The target is a DNA binding protein with the sequence: MNATEMLNHILGLDRSDEERSADYHATGDKAFASADDLIAQARELMATDPYKAEELLNLAESRVAQARNYWAR

The starting antibody Fv, numbered sequentially along each chain, is: VH: QVQLVQSGAEVKKPGSSVKVSCKASGYTFTSYNISWVRQAPGQGLEWIGGILALDDFTNYNAKFQGRVTITVDKSTTTAYMELSSLRSEDTAVYFCARGDFALGSGGMDVWGQGTTVTVSS VL: DIQMTQSPSSLSASVGDRVTITCKASDSIGSSLAWYQQKPGKAPKFLIYAASNLASGVPDRFSGSGSGTDFTLTISSLQPEDFATYFCQQYDLAPFTFGQGTKLEIK

The two are predicted to dock like this:
């Protein structure tokens, strides 16, 4: 089991890749990468602009939810 | 009153580029996506791509990937679509349209008036 | 890409008729389907979202139904202003493709 498969198991998304179309899975991956980038930006801002950092974390949460939706299809 | 107002008609030569603007007003610009859709003469509608104004998150139709760039300017609440390496088959009316977060981000509830782009020798 | 196929491509109808237009998706899209009305020389007008919800200001003679792959738009009693071309659009998976359109003509 690779790291991605372990993460999917932890998140309740451990259906095999053949249960999803490649296009839905790739769309989920793009949304998740966006969330990762937003979290990184929020970390850089936490000390200097914590309200902006929180706005970015809220958007990242939405992107994770979007990724989970696409991965489950 | 929510409104999208587009730039005027363009006549272009093959191989050149066009940049169409879409000025938004009457709503919180960063809360909605802007999509670009085109319609060739006598043809149906074709989705080109879209952008969420808050964080510049973009999606492109793979058909246009490499030739299209969609951007926003938050300070002027204006979206732009630039299409390069123009061909005669790019002749169409180009629309911008707003997508509603509450509607699941795909419905296009307000449309610009359209911008005619004509590509000819 | 998910292809959207509308039926019929054109339709002649009289004022007062009940009209049904269908839209089929090549893969399941759940309920992520919109309907639009377009008159010549104009931008499309938003009618229905999420397969069955009327957009603001749309008369209740319009209704939508379906989920998965098979969807319908119904006009219960056709009015003169309803003669137009109708498009469905899926927004489940990019590119957010449109059907080819159904032209509704007066007769």
């Amino acid at each position: 089991m690779n790291a991605t498969e372990m993460l999917n198991h932890i998140l309740g998304l451990d259906r095999s890749d053949e249960e999803r179309s490649a296009d839905y899975h790739a769309t989920g991956d793009k949304a998740f990468a966006s969330a990762d980038d937003l979290i990184a930006q929020a970390r850089e801002l936490m000390a200097t602009d914590p309200y902006k950092a929180e706005e970015l974390l809220n958007l990242a949460e939405s992107r994770v939810a979007q990724a989970r939706n696409y991965w489950a299809r | 009153q929510v409104q999208l107002v587009q730039s005027g008609a363009e006549v272009k030569k093959p191989g050149s580029s066009v940049k169409v603007s879409c000025k938004a007003s009457g709503y919180t610009f960063t809360s909605y996506n802007i999509s670009w859709v085109r319609q060739a003469p006598g043809q149906g509608l074709e989705w080109i791509g879209g952008i969420l104004a808050l964080d510049d998150f973009t999606n492109y139709n793979a058909k246009f990937q490499g030739r299209v760039t969609i951007t926003v300017d938050k300070s002027t609440t204006t979206a732009y679509m630039e299409l390069s390496s123009l061909r005669s088959e790019d002749t169409a009316v180009y629309f911008c349209a707003r997508g509603d977060f509450a509607l699941g981000s795909g419905g296009m509830d307000v449309w610009g008036q359209g911008t005619t782009v004509t590509v000819s020798s | 890409d998910i292809q959207m196929t509308q039926s019929p491509s054109s339709l002649s109808a009289s004022v007062g008729d009940r009209v049904t237009i269908t839209c089929k998706a090549s893969d399941s899209i759940g309920s992520s389907l919109a309907w639009y009305q377009q008159k010549p020389g104009k931008a499309p007008k938003f009618l229905i979202y999420a397969a069955s919800n009327l957009a603001s200001g749309v008369p209740d003679r319009f209704s939508g139904s379906g989920s998965g792959t098979d969807f319908t738009l119904t006009i219960s009693s056709l009015q003169p202003e309803d003669f137009a071309t109708y498009f469905c659009q899926q927004y489940d998976l990019a590119p957010f493709t449109f059907g080819q359109g159904t032209k509704l003509e007066i007769k």

Every complex described here is a computed model, and every outcome is a prediction drawn from those models rather than a measurement.

The first step is heavy-chain D55N, at a CDR-H2 aspartate that rests against target L59 and forms a salt bridge with target R63. The modelled interaction gets weaker, so the starting design remains the parent sequence. The variant cannot be placed reliably on the target, but asparagine keeps the shape and drops the charge, which points to the salt bridge as the loss.

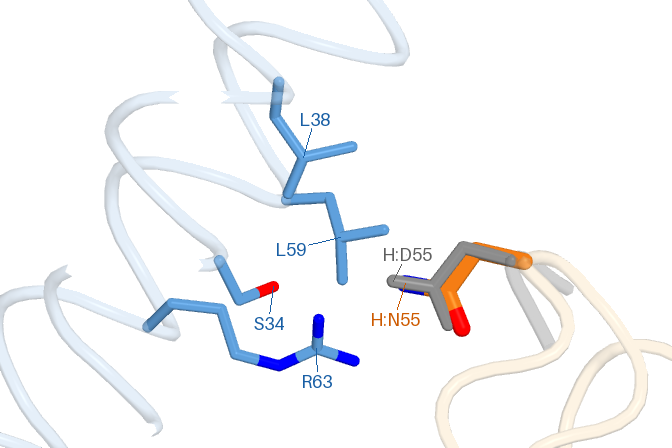
Heavy-chain D55N is overlaid on the parent pose near target L59 and R63, with the old side chain gray, the new one orange and target residues blue. The close-ups each come from a single predicted structure, whose polar contacts are dashed; the discussion ignores those that don't recur across predictions.

Heavy-chain L54M/F57A changes a leucine that touches target L59 and a phenylalanine that lies across target K30, S34 and R63. The pair is predicted to weaken binding and is dropped. No dependable pose emerges. Removing the ring is the more drastic change, though the two effects cannot be separated.

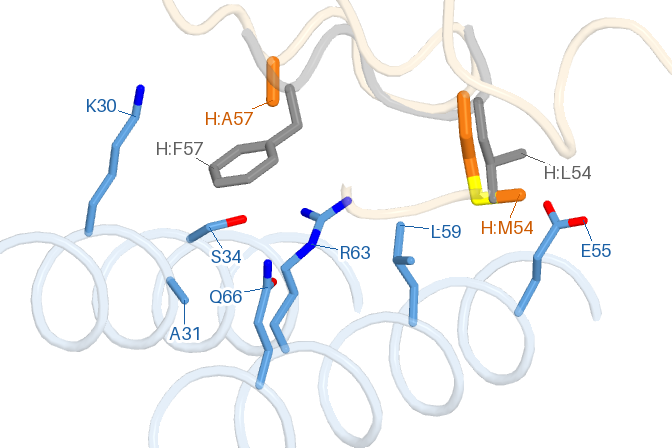
Heavy-chain L54M/F57A is overlaid on the parent pose beside target K30, S34, L59 and R63.

Next is light-chain S28G/A94I. In CDR-L1, S28 makes a backbone hydrogen bond to target Y24, while A94 in CDR-L3 has no consistent partner. This variant is predicted to bind much more tightly and becomes the parent sequence.

The antibody shifts on the target. Light-chain I94 sits against target T27 and Y70, with a backbone hydrogen bond to the latter, and light-chain G28 makes one to target R73. Light-chain D92 trades its hydrogen bonds with target Y24 and Y70 for bonds to N69, light-chain L93 leaves target D23, and heavy-chain F57 picks up target A31. The isoleucine plausibly covers surface that alanine cannot reach, but this step alone cannot divide the credit.

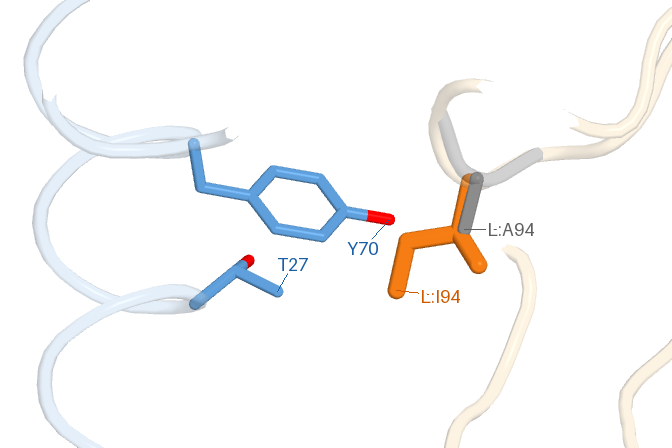
Light-chain A94I is shown with target T27 and Y70, with the old binder laid onto the new pose.

Light-chain L93I alters a leucine that now nestles among target Y24, Y70 and R73. Predicted binding is essentially unchanged, and the parent sequence keeps leucine. Isoleucine touches the same residues, so the site seems indifferent to where the side chain branches.

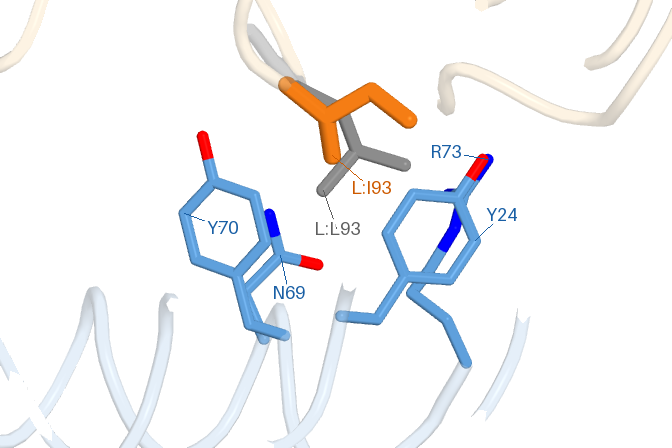
Light-chain L93I is shown among target Y24, Y70 and R73.

Heavy-chain N59K replaces an asparagine hydrogen-bonded to target K30. The predicted effect is strongly negative, and the edit is left behind. The new pose is uncertain, but a lysine here would probably bring one positive charge up against another.

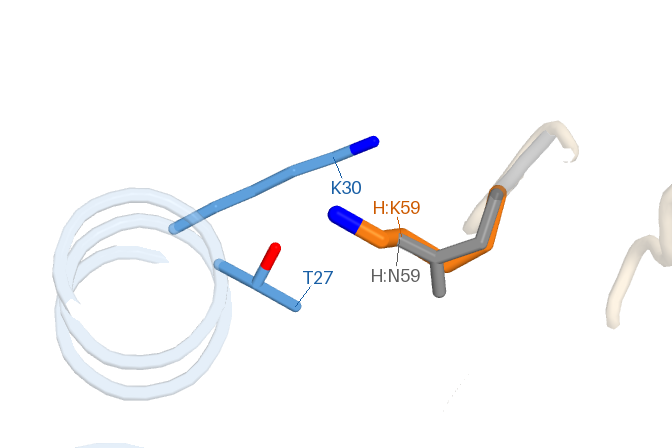
Heavy-chain N59K is overlaid on the parent pose near target T27 and K30.

The following step combines heavy-chain F57L with light-chain G28A. The phenylalanine covers target K30, A31, S34 and R63, and the glycine has its backbone bond to target R73. The variant is expected to be a much weaker binder, and neither edit is kept. Without a trustworthy pose, either could be responsible, although losing the broad ring is a reasonable suspect.

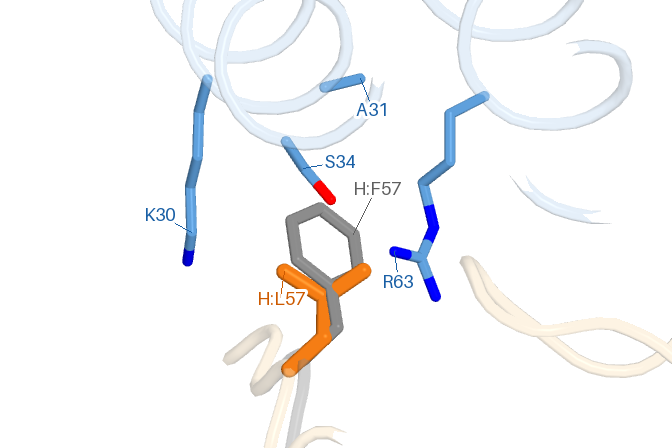
Heavy-chain F57L is overlaid on the parent pose at target K30, A31, S34 and R63.

Heavy-chain F57V changes only that phenylalanine, on the same patch from target K30 to R63. The modelled interaction gets much weaker, so the ring stays. The valine's contacts cannot be read with confidence, but it is probably too short to span the helical surface that the ring covers.

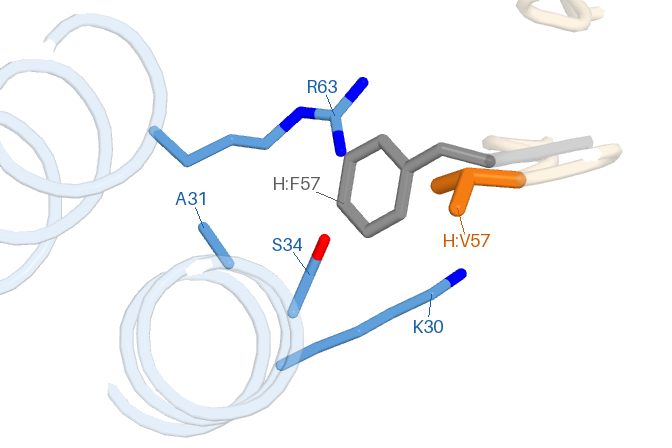
Heavy-chain F57V is overlaid on the parent pose at target K30, A31, S34 and R63.

In CDR-H3, heavy-chain F101R replaces a phenylalanine that leans on target L59. The edit is predicted to strengthen binding and joins the parent sequence. Arginine still lies against that leucine, while heavy-chain N59 loses its hydrogen bond to target K30. These contacts do not explain the gain, though a positive charge may suit nearby target E55.

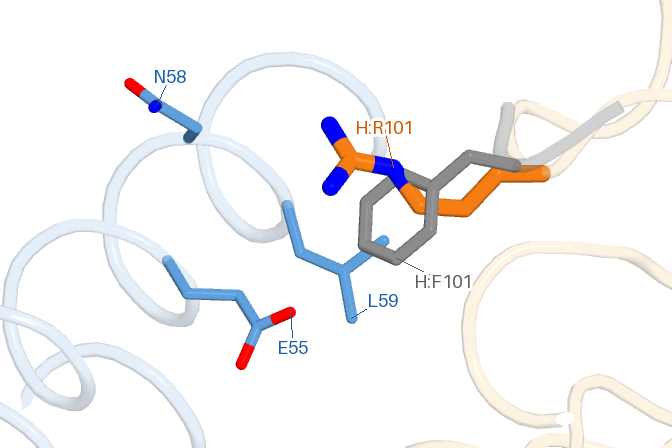
Heavy-chain F101R is shown beside target E55, N58 and L59.

Heavy-chain F57E/T58E puts glutamates in place of the ring over target K30, A31, S34 and R63 and the threonine with a backbone hydrogen bond to target K30. The variant is predicted to bind much more weakly and is set aside.

In a shifted pose, heavy-chain E57 hydrogen-bonds to target S34 and forms a salt bridge with target R63, while heavy-chain E58 only grazes target K30. Some hydrogen bonds appear elsewhere, but light-chain D92 lets go of target N69, light-chain L93 leaves target Y70, and heavy-chain K74 comes close to the like charge of target K52. The new polar contacts apparently cannot repay the lost packing and the displacement.

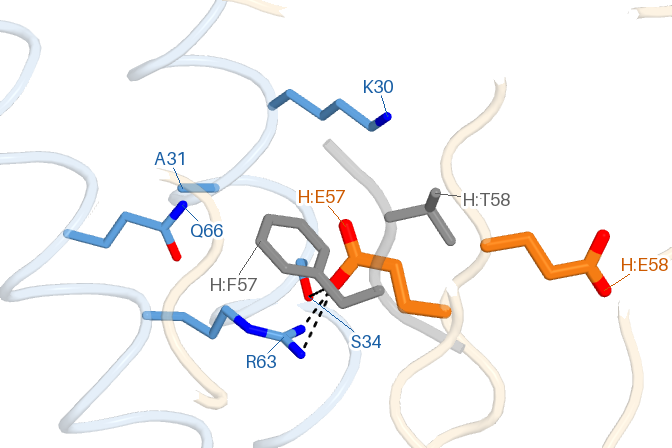
Heavy-chain F57E/T58E is shown with target K30, A31, S34 and R63.

Heavy-chain L52T exchanges a CDR-H2 leucine in contact with target L59. The modelled interaction gets stronger, and the edit is carried forward. Threonine keeps that contact and adds a hydrogen bond to target R63, and heavy-chain L54 now reaches target L56. With both a methyl and a hydroxyl, threonine seems well matched to a spot between a leucine and an arginine.

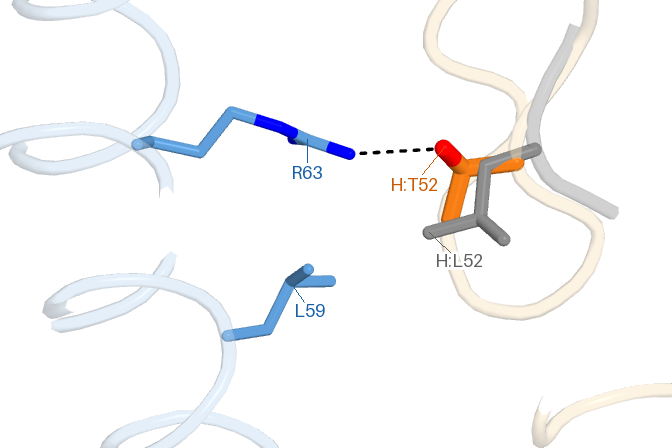
Heavy-chain L52T is shown beside target L59 and R63.

Light-chain G28S restores the starting serine where glycine makes a backbone bond to target R73. The predicted effect is neutral, and glycine stays. Serine makes the same bond, so the side chain appears to matter little. This suggests that A94I supplies most of the gain from light-chain S28G/A94I.

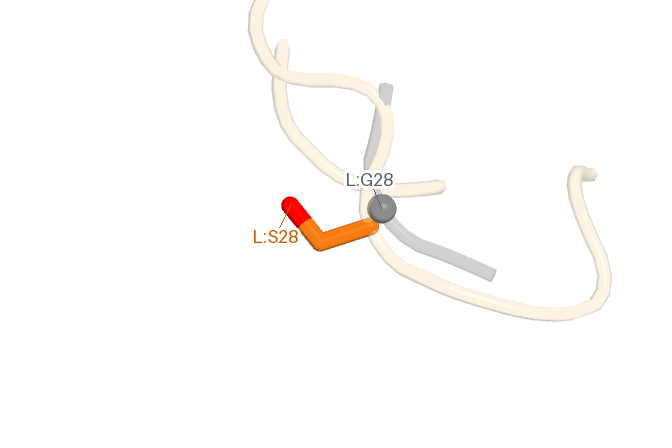
Light-chain G28S is shown with no target residue close enough to draw.

Heavy-chain A102S adds a hydroxyl to an alanine that just brushes target S62. The variant is expected to bind about as well as the parent sequence, which is retained. The new serine does hydrogen-bond to target S62, but that bond may do little more than replace one to water.

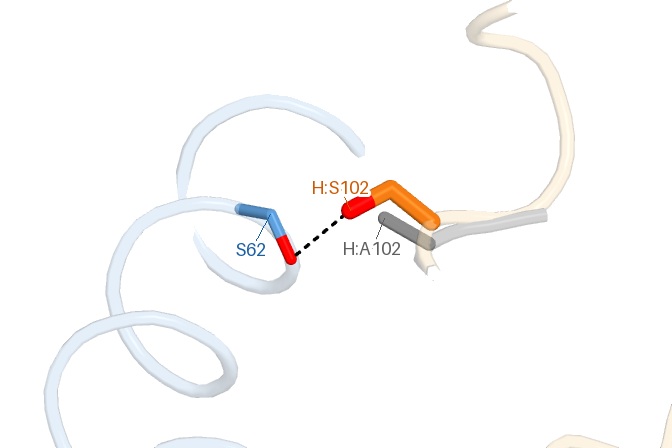
Heavy-chain A102S is shown next to target S62.

Light-chain L93E puts a charge where leucine meets target Y24, Y70 and R73. It is predicted to weaken binding greatly and is not kept. Glutamate still touches both tyrosines, hydrogen-bonds to target Y24 and forms a salt bridge with target R73. However, the backbone bond to that arginine passes from light-chain G28 to light-chain D92, which loses its bonds to target N69. The likely costs are partly burying a carboxylate and disturbing its neighbors.

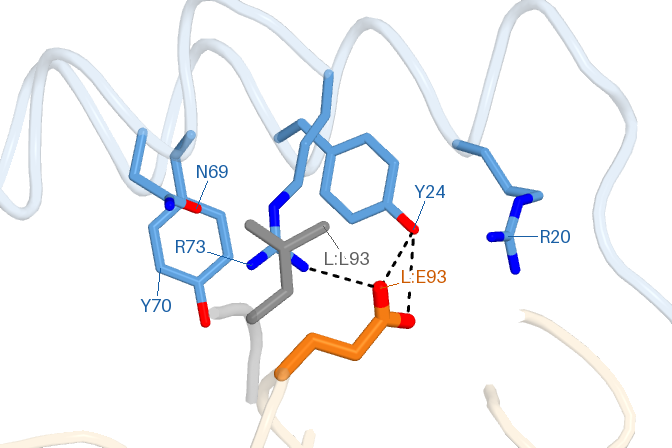
Light-chain L93E is shown among target Y24, N69, Y70 and R73.

Heavy-chain F57V/T58A shortens both the phenylalanine on target K30, A31, S34 and R63 and the threonine with the backbone bond to target K30. The result is expected to be a far weaker binder, and the parent sequence stands. Valine reaches only target R63, and alanine makes no lasting contact. This fits the result for valine alone and leaves the alanine's share unknown.

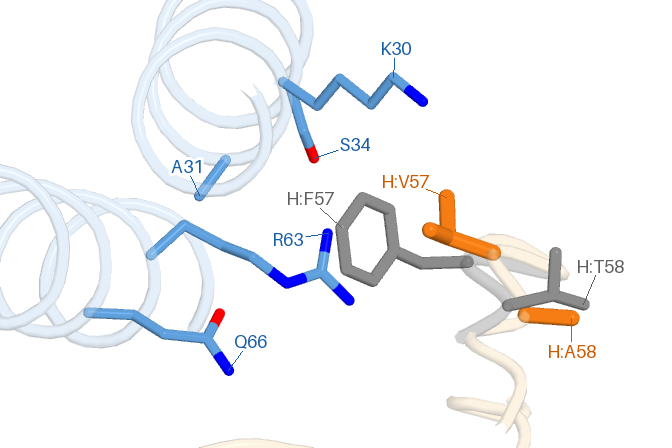
Heavy-chain F57V/T58A is shown with target K30, A31, S34 and R63.

Heavy-chain F57L now comes by itself, replacing the ring on that same patch. The modelled interaction gets much weaker, and phenylalanine remains. Leucine keeps target K30, S34 and R63 but misses A31, and heavy-chain D55 comes away from target L59. Hydrophobicity alone seems insufficient here, and this edit could account for the earlier result with light-chain G28A.

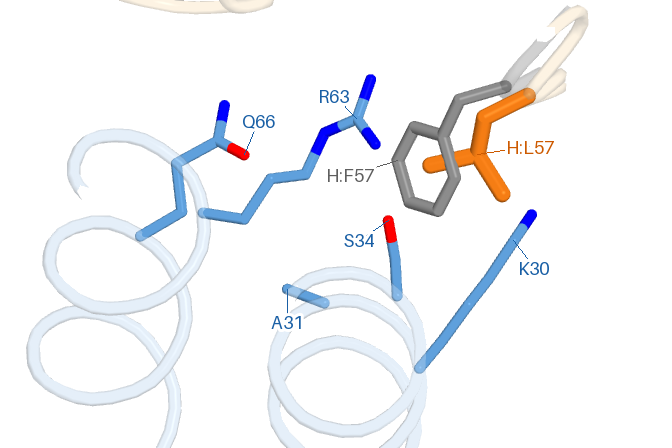
Heavy-chain F57L is shown against target K30, A31, S34 and R63.

Heavy-chain L103G removes the side chain of a CDR-H3 leucine whose contact is a backbone hydrogen bond to target Q66. The predicted effect is positive, and the variant becomes the parent sequence. Glycine keeps the bond, and heavy-chain A102 adds its own backbone bond to target Q66. Heavy-chain R101 hydrogen-bonds to the backbone of target E55, and heavy-chain N59 regains target K30. Glycine probably lets the loop settle more closely against the helix.

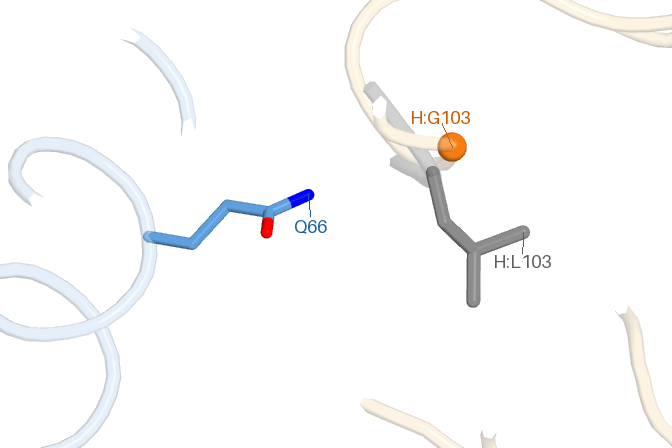
Heavy-chain L103G is shown beside target Q66.

Another step pairs heavy-chain L54V with light-chain I94T. The leucine lies on target E55, L56 and L59, and the isoleucine on target T27 and Y70. The variant is predicted to bind far more weakly, and both edits are dropped. Valine only skims target L56 and L59, while threonine keeps the backbone bond to target Y70 and adds a side-chain one but loses the packing. Heavy-chain T52 and D55 also leave target L59, and heavy-chain N59 loses target K30. Reduced nonpolar contact is the likely cause, though neither edit can be singled out.

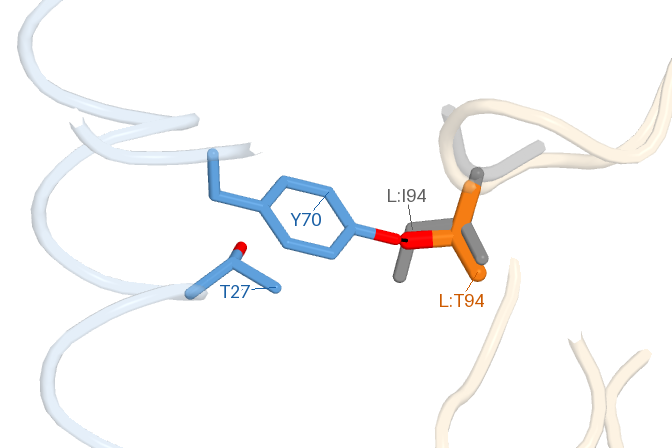
Light-chain I94T is shown with target T27 and Y70.

The best design in the series carries heavy-chain L52T/F101R/L103G and light-chain S28G/A94I. Its interface is modelled with confidence, and it is predicted to bind much more tightly than the start.

Its sequence is: VH: QVQLVQSGAEVKKPGSSVKVSCKASGYTFTSYNISWVRQAPGQGLEWIGGITALDDFTNYNAKFQGRVTITVDKSTTTAYMELSSLRSEDTAVYFCARGDRAGGSGGMDVWGQGTTVTVSS VL: DIQMTQSPSSLSASVGDRVTITCKASDGIGSSLAWYQQKPGKAPKFLIYAASNLASGVPDRFSGSGSGTDFTLTISSLQPEDFATYFCQQYDLIPFTFGQGTKLEIK

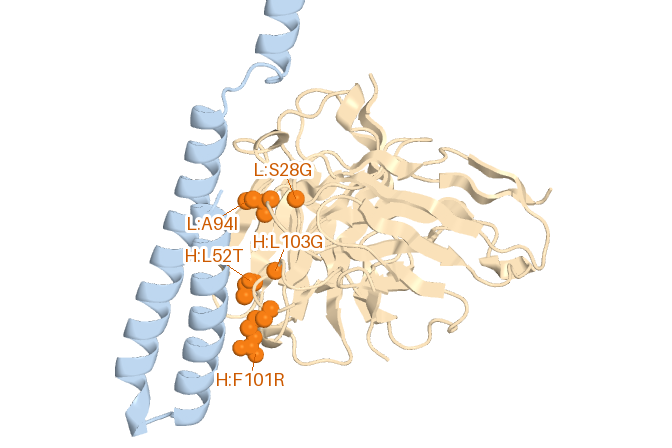
The whole final complex is shown with the target pale blue, the binder pale orange and the side chains that differ from the start as orange spheres.

The predictions favor an aromatic ring at heavy-chain 57, spread over target K30, A31, S34 and R63, and bulky aliphatic residues at light-chain 93 and 94 against target Y24, T27 and Y70. Around target L59 and R63, they favor threonine at heavy-chain 52 and a negative charge at heavy-chain 55, probably with leucine at heavy-chain 54. In CDR-H3, they prefer arginine at heavy-chain 101, which forms a salt bridge with target E55 in the final model, and glycine at heavy-chain 103, where the backbone meets target Q66. Light-chain D27 and D92 pair with target R73 in that model, although neither is varied.

The changes to avoid are shrinking heavy-chain F57, neutralizing heavy-chain D55, placing lysine at heavy-chain 59 and putting an acid at light-chain 93. In these models, an added hydrogen bond or salt bridge tends to help only when the surrounding packing and bonds survive.